Designing a nanobody against a YCII-related protein

A lone histidine sits on a helix at this binding site, near strands that carry methionines, an alanine and adjacent glycines. The target is a YCII-related domain-containing protein from Actinomycetes, and the binder is a nanobody. All structures and outcomes here are computed predictions, unverified by measurement.

Target sequence: MKYLILMHVDPEVLESLSAEQQQAIGAGHEAFMAKTTETGEMLSTHALGAPSQSKVVRSRNGKPETVDGPFAETKEFMGGYYLLDVESEERAIELAGEIPDASIDGLALEIRPVMFSAGADI

Starting nanobody: QLQLVESGGGLVQPGGSLRLSCEASGFTLSDYLMGWYRQAPGKQRELVAFILYIFMMKYADSVKGRFTISRDNAKNTVYLQMNSLRPEDTAIYYCAADTTPRGGDWDYWGKGTPVTVSS

Predicted structure:
């Protein structure tokens, strides 16, 4: 069963972190990737550019129009994700709880089931 | 325009520590992939560390466990804490910033700060 674990970023929380907290979080992400790769549960992970670097394509009078992002002006944005292949939703929730963000007030992980997949190695 | 200014380099004994700083101007540092490179005399420039948000931090194997990258977005500054320094860490250290990573071809570079590790 495939789940997408979305890492939501609050820029204000990032500004409040000490160098020691930043190091612990980075090490925790590295450990999570190593663990889930060893168990075969990690399929892929990507970190995304900031919303200020994005483009939005949407319809205007039935024709595509490209404008600069962000898509929505929000306090938080999705900064990256893990795509996991796990035995159950309970396992996905358990693994999400092991990601350092789950233990930091103001950060959040959103767990979304993958309902359809297409492409190589999906 | 975007500028990166490194500081904190110098002469230090083996086993010592230095903290390098990179102050950014003309942009919001949290929007960029930030990194440190180094170049020793007669060698190619190599990646030391990079950071994006809080969940993407990578280190060269040669510095892992000794060097720590961090950021202070309020000061628009990224740091490299270098502990347990060795003579092979002697190099010019460069700060870099990128929005669209293309391997070693980053968008913006500082002028560099020299670090010498010697008795």
């Amino acid at each position: 069963m495939k789940y997408l674990i979305l890492m939501h970023v609050d820029p204000e929380v990032l500004e409040s972190l000490s160098a020691e907290q930043q190091q612990a979080i980075g090490a925790g992400h590295e450990a999570f990737m190593a663990k889930t790769t060893e168990t075969g549960e990690m399929l892929s992970t990507h970190a995304l550019g900031a919303p200020s670097q994005s483009k939005v394509v949407r319809s205007r009078n039935g024709k595509p129009e490209t404008v600069d992002g962000p898509f929505a002006e929000t306090k938080e944005f999705m900064g990256g994700y893990y795509l996991l292949d796990v035995e159950s939703e309970e396992r996905a929730i358990e693994l999400a709880g092991e990601i350092p963000d789950a233990s930091i007030d103001g950060l959040a992980l959103e767990i979304r089931p993958v309902m359809f997949s297409a492409g190589a190695d999906i | 325009q975007l500028q990166l200014v490194e500081s904190g380099g110098g002469l230090v004994q083996p086993g010592g520590s230095l903290r390098l700083s990179c102050e950014a101007s003309g942009f919001t540092l949290s929007d960029y992939l930030m990194g440190w490179y180094r170049q020793a005399p007669g060698k190619q420039r190599e990646l030391v560390a990079f950071i994006l948000y809080i969940f993407m931090m990578k280190y060269a194997d040669s510095v892992k466990g000794r060097f720590t990258i961090s950021r202070d977005n309020a000061k628009n500054t990224v740091y490299l804490q270098m502990n347990s320094l060795r003579p092979e860490d002697t190099a010019i250290y460069y700060c870099a910033a990128d929005t669209t990573p293309r391997g070693g071809d980053w968008d913006y570079w500082g002028k560099g700060t020299p670090v010498t590790v010697s008795s």

Numbering is sequential along each chain, not by an antibody scheme. The nanobody initially engages mainly through CDR2, helped by CDR1, CDR3 and the framework. Each round mutates the working design, meaning the best so far.

1. The short version for D31→N: likely worse binding. In CDR1, D31 rests on target A50 and hydrogen-bonds to target S52. Asparagine keeps the size but drops the charge, possibly weakening that bond, though the variant cannot be placed reliably. D31 stays.

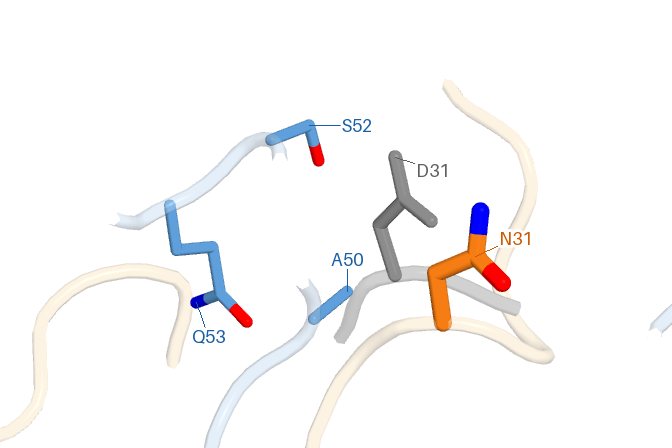
D31→N near target A50, S52 and Q53, with the old side chain gray, the new one orange and target residues blue. Only one of the repeated predictions is pictured each time, with dashes for its possible hydrogen bonds; the description keeps to bonds found in a majority of the models.

2. Consider L52→Y, Y53→S and F55→I, all in CDR2. Predicted affinity falls sharply. L52 lies against target A47, Y53 hydrogen-bonds to the backbone of target L48, G49 and A50, and F55 covers target M7, H29, A47, G79 and G80. The variant's pose is uncertain, but removing the rings at 53 and 55 plausibly leaves the strands poorly covered. Nothing is kept.

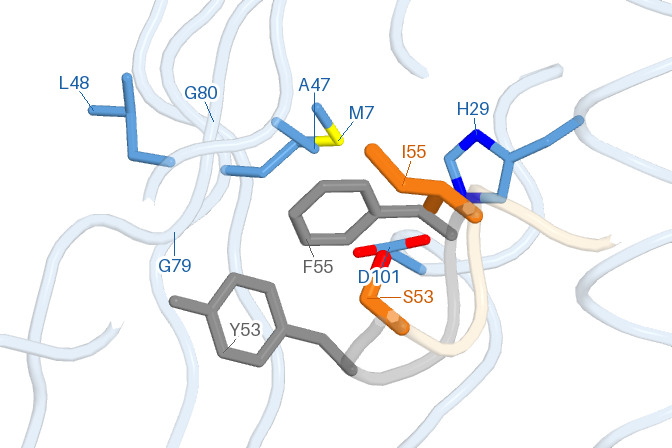
F55→I and Y53→S near target M7, H29, A47, L48 and G79.

3. For binding to the target, F55→E is predicted to be very harmful. No dependable pose emerges. Putting a carboxylate where the ring meets target M7 and A47 probably strips it of water without enough compensation. F55 remains.

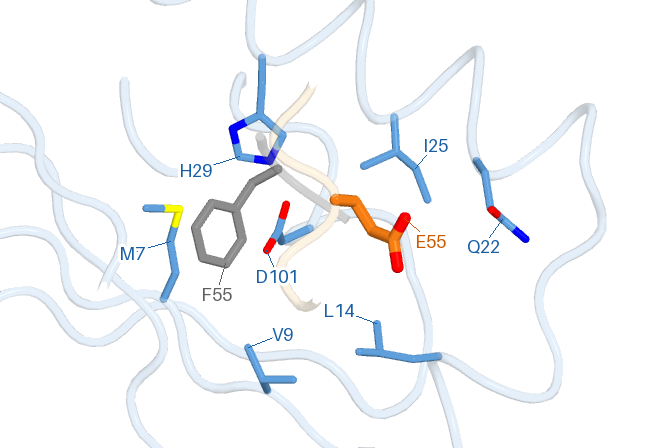
F55→E, laid onto the earlier design's pose, among target M7, V9, L14, I25 and H29.

4. In the modelled complex, the variant with Y53→K and K58→G binds far less favorably than the working design and is dropped. Besides its hydrogen bonds, Y53 presses against target L48, F77 and G79, whereas K58 in CDR2 only grazes target M33. The lost ring is the likelier cause, but the mutations come together and the new geometry is unresolved.

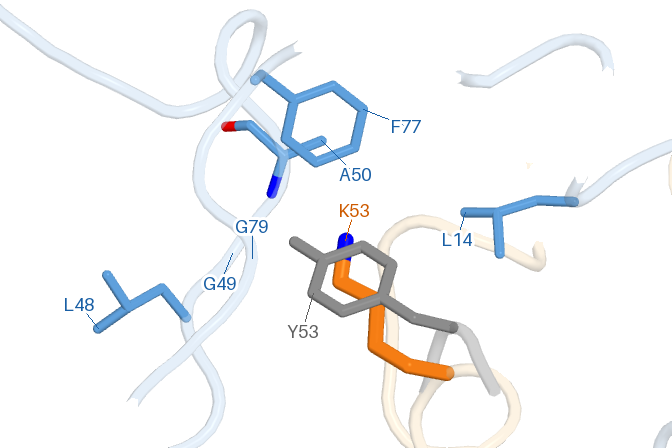
Y53→K near target L48, G49, A50, F77 and G79.

5. The short version for Y53→I with F55→G: likely much worse binding. Both rings disappear again, and no trustworthy pose remains. Target G79 and G80 have no side chains, so the binder may need to supply the bulk there. The starting design stands.

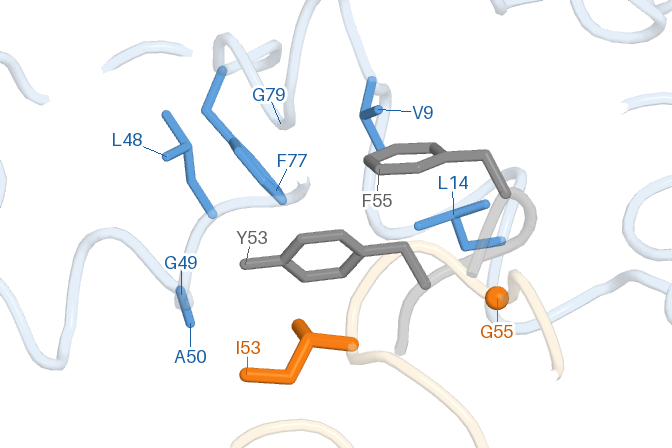
Y53→I and F55→G near target V9, L14, L48, F77 and G79.

6. Consider S30→N with Y53→W. Predicted affinity rises, and both enter the working design. In CDR1, N30 hydrogen-bonds to target E15, where serine had no stable partner. W53 keeps the backbone bond to target L48 and spreads over target V9, L14, G49, A50, P51 and G79. The pose shifts, moving F55 off target M7 and onto target L14 and L17. The broader ring may explain the gain, but neither mutation is tested alone.

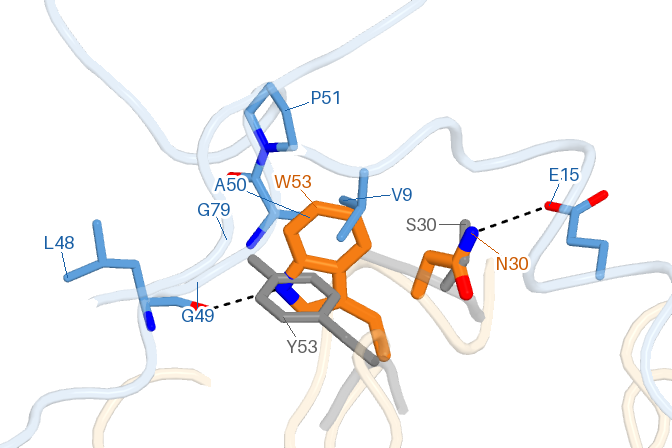
Y53→W and S30→N near target V9, E15, L48, P51 and G79.

7. For binding, W53→N with M56→I is expected to be very harmful. The variant has no reliable placement. M56 in CDR2 only brushes target M33 and A47 beforehand, so losing the wide nonpolar face of W53 seems the larger cost. Both mutations are discarded.

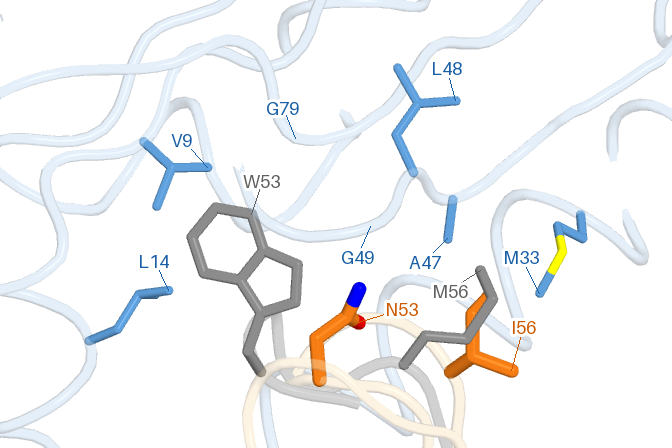
W53→N and M56→I near target V9, L14, M33, A47 and G79.

8. In the model, the variant with N30→S, W53→Y and F55→L binds about as favorably as the working design, which is retained. S30 loses the bond to target E15, Y53 meets target L14 and F77, and L55 keeps the phenylalanine's contacts with target L14, Q22 and I25. This is simply the starting sequence with leucine at 55, so that position apparently need not be aromatic.

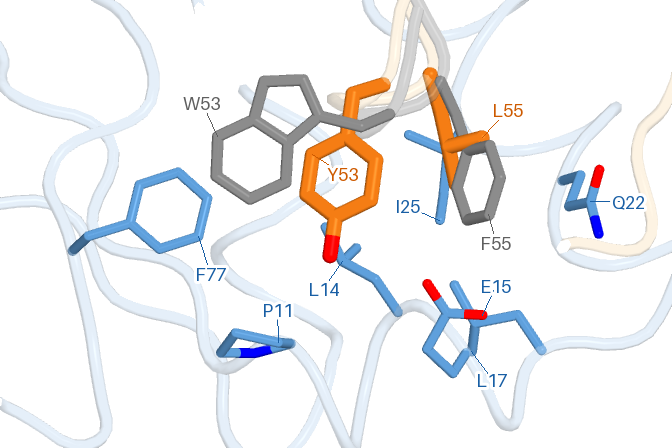
W53→Y and F55→L near target L14, L17, Q22, I25 and F77.

9. The short version for N30→Q: likely no change. The longer amide gives up the bond to target E15 and merely skims target P11 and L14. As the pose shifts, W53 trades target L14, G49 and P51 for target F77. The hydrogen bond seems dispensable, or else new packing offsets its loss. N30 stays.

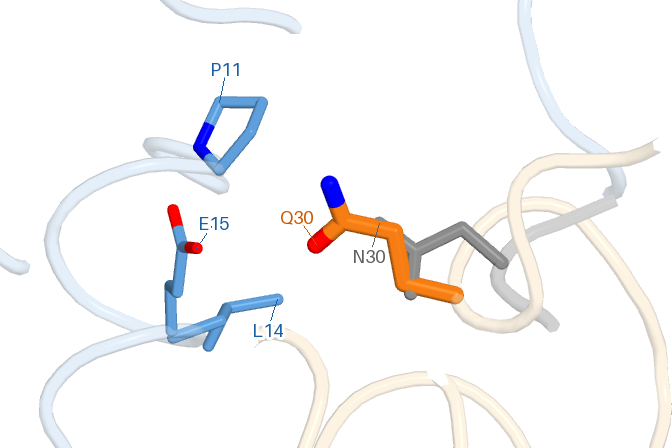
N30→Q near target P11, L14 and E15.

10. Consider L52→P. Predicted affinity rises greatly, and proline is carried forward. Leucine has only a glancing contact with target A47 by now, whereas proline sits against it. I54 and M56 both gain target M7, although W53 loses its backbone bond and M57 leaves target Q23. Proline restricts the backbone and may hold CDR2 in a shape that suits the strands.

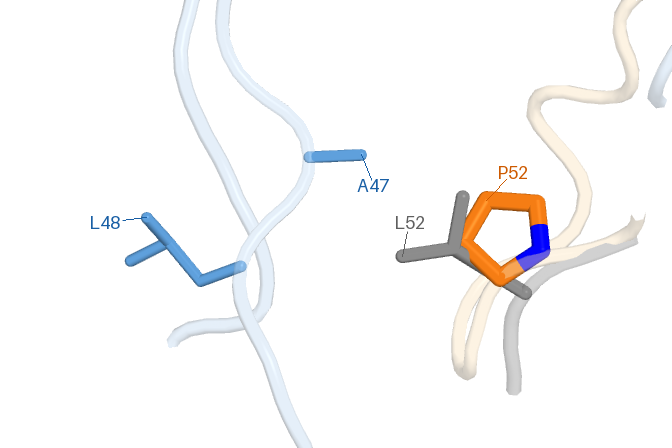
L52→P beside target A47 and L48.

11. For binding, P52→F with F55→L is predicted to be harmful. F52 reaches beyond target A47 to L48 and G49, but L55 loses target L17, W53 loses target P11 and L14, and I54 loses target M7. Since leucine at 55 is tolerated in round 8, suspicion falls on removing the proline. Neither mutation is kept.

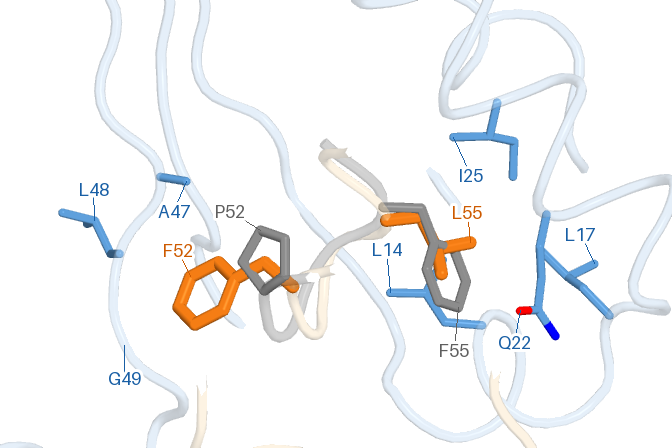
F55→L and P52→F near target L14, L17, Q22, I25, A47 and L48.

12. In the computed complex, the variant with I54→L and M56→Y binds far less favorably and is set aside. In CDR2, L54 keeps target V9, A47 and G79 but loses target M7, while Y56 meets target M7, H29 and A47 as methionine does. P52 comes off target A47. These modest changes do not fully explain so large a drop.

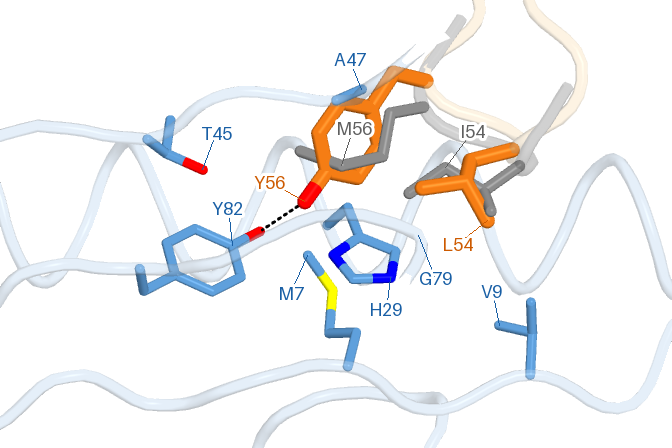
I54→L and M56→Y near target M7, V9, H29, A47 and Y82.

13. The short version for D31→Q with I54→R: likely much worse binding. D31 bonds to target S52, and I54 nestles among target M7, V9, A47 and G79. A long, charged arginine probably fits that nonpolar patch badly, though no firm pose confirms this and glutamine may contribute. The working design is unchanged.

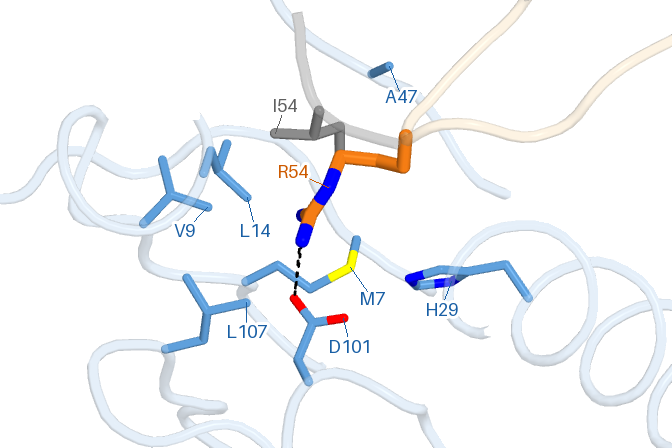
I54→R among target M7, V9, L14, H29 and A47.

14. Consider D31→H, I51→L and T99→Y. Predicted affinity is essentially neither raised nor lowered. H31 preserves the bond to target S52 and adds contact with target A50. Both H31 and Y99, in CDR3, gain backbone hydrogen bonds with target Q53, while position 51 in CDR2 loses a faint contact with target Q22. Extra contacts here bring no net benefit, and none of the mutations is adopted.

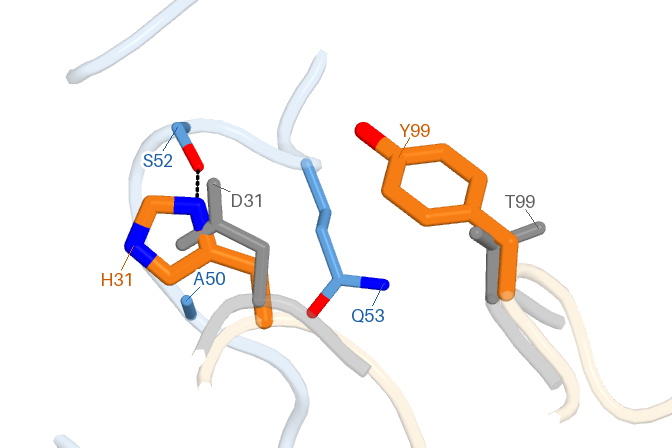
D31→H and T99→Y near target A50, S52 and Q53.

15. For binding, I54→L with Y59→G is computed to be very harmful, and both are dropped. The pose is uncertain, but glycine cannot replace the side-chain bond from Y59, in CDR2, to target Q23. Leucine at 54 again accompanies a large loss, hinting that isoleucine's branching matters, although it is not isolated.

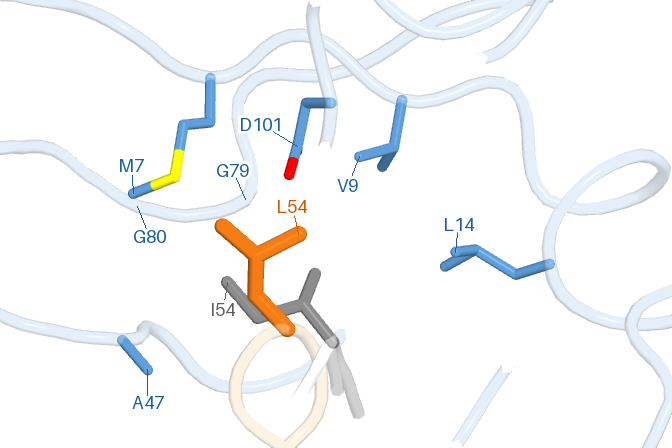
I54→L near target M7, V9, A47, G79 and G80.

16. In the model, the variant with M56→T and Y59→V binds far less favorably than the working design. T56 still meets target M7 and H29 but no longer target A47. V59 loses the bond to target Q23 and scarcely reaches target E30. Both replacements may be too short, and neither is kept.

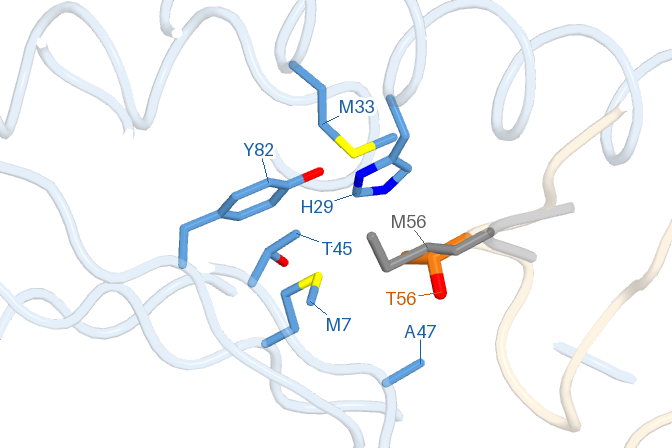
M56→T near target M7, H29, T45, A47 and Y82.

17. The short version for K58→G, P101→S and R102→S: likely better binding. All three join the working design. Neither position 58 nor the two CDR3 positions touch the target consistently, before or after, though D31 gains contact with target Q53. The contacts leave the gain largely unexplained, and altered loop flexibility or charge may act indirectly.

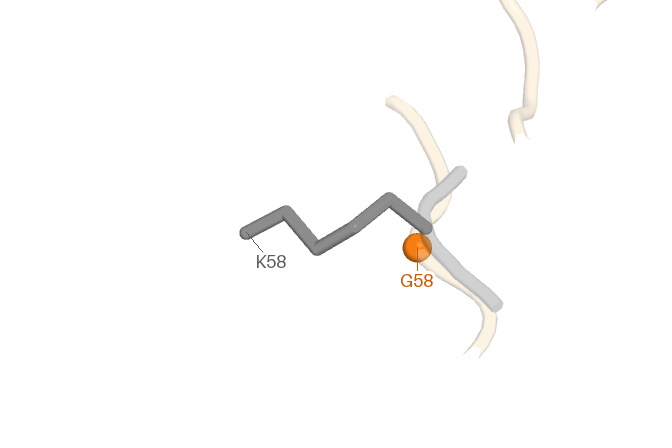
K58→G, with no target residue close enough to be drawn.

The best design comes from round 17 and is predicted to bind far better than the start. It carries S30→N, L52→P, Y53→W, K58→G, P101→S and R102→S, and its interface is modelled with confidence.

Final nanobody: QLQLVESGGGLVQPGGSLRLSCEASGFTLNDYLMGWYRQAPGKQRELVAFIPWIFMMGYADSVKGRFTISRDNAKNTVYLQMNSLRPEDTAIYYCAADTTSSGGDWDYWGKGTPVTVSS

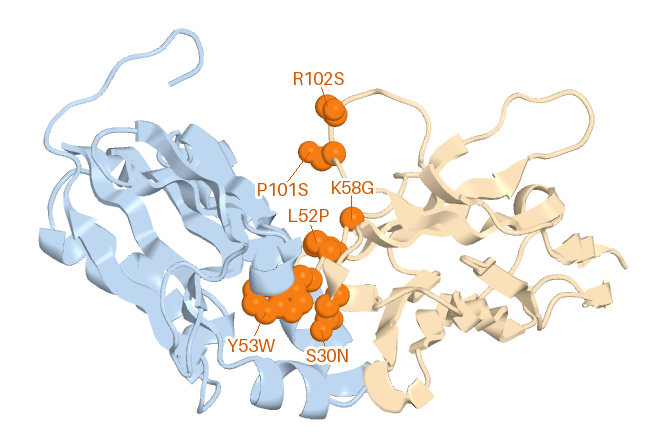
The final complex, with the target pale blue, the binder pale orange and side chains that differ from the start as orange spheres.

The predictions favor a hydrophobic CDR2 that bridges the target's strands and helices. That means proline at 52 against target A47, a large aromatic at 53 over target V9, L14 and G79, and isoleucine at 54 against target M7 and V9. Position 55 suits a bulky nonpolar side chain facing target L14 and I25, with phenylalanine retained and leucine tolerated in one background. Position 56 suits a flexible methionine reaching target M7, H29, T45, A47 and Y82.

Around this core, the favored design keeps the hydrogen bond from D31 to target S52, a salt bridge from framework K64 to target E30, and a backbone bond between framework R71 and target Q22. The predictions argue against charged side chains at 53 through 55, small ones at 53, and asparagine at 31. They also discourage shortening M56 or Y59 and treating leucine as equivalent to I54, although most of these warnings rest on mutations made in combination.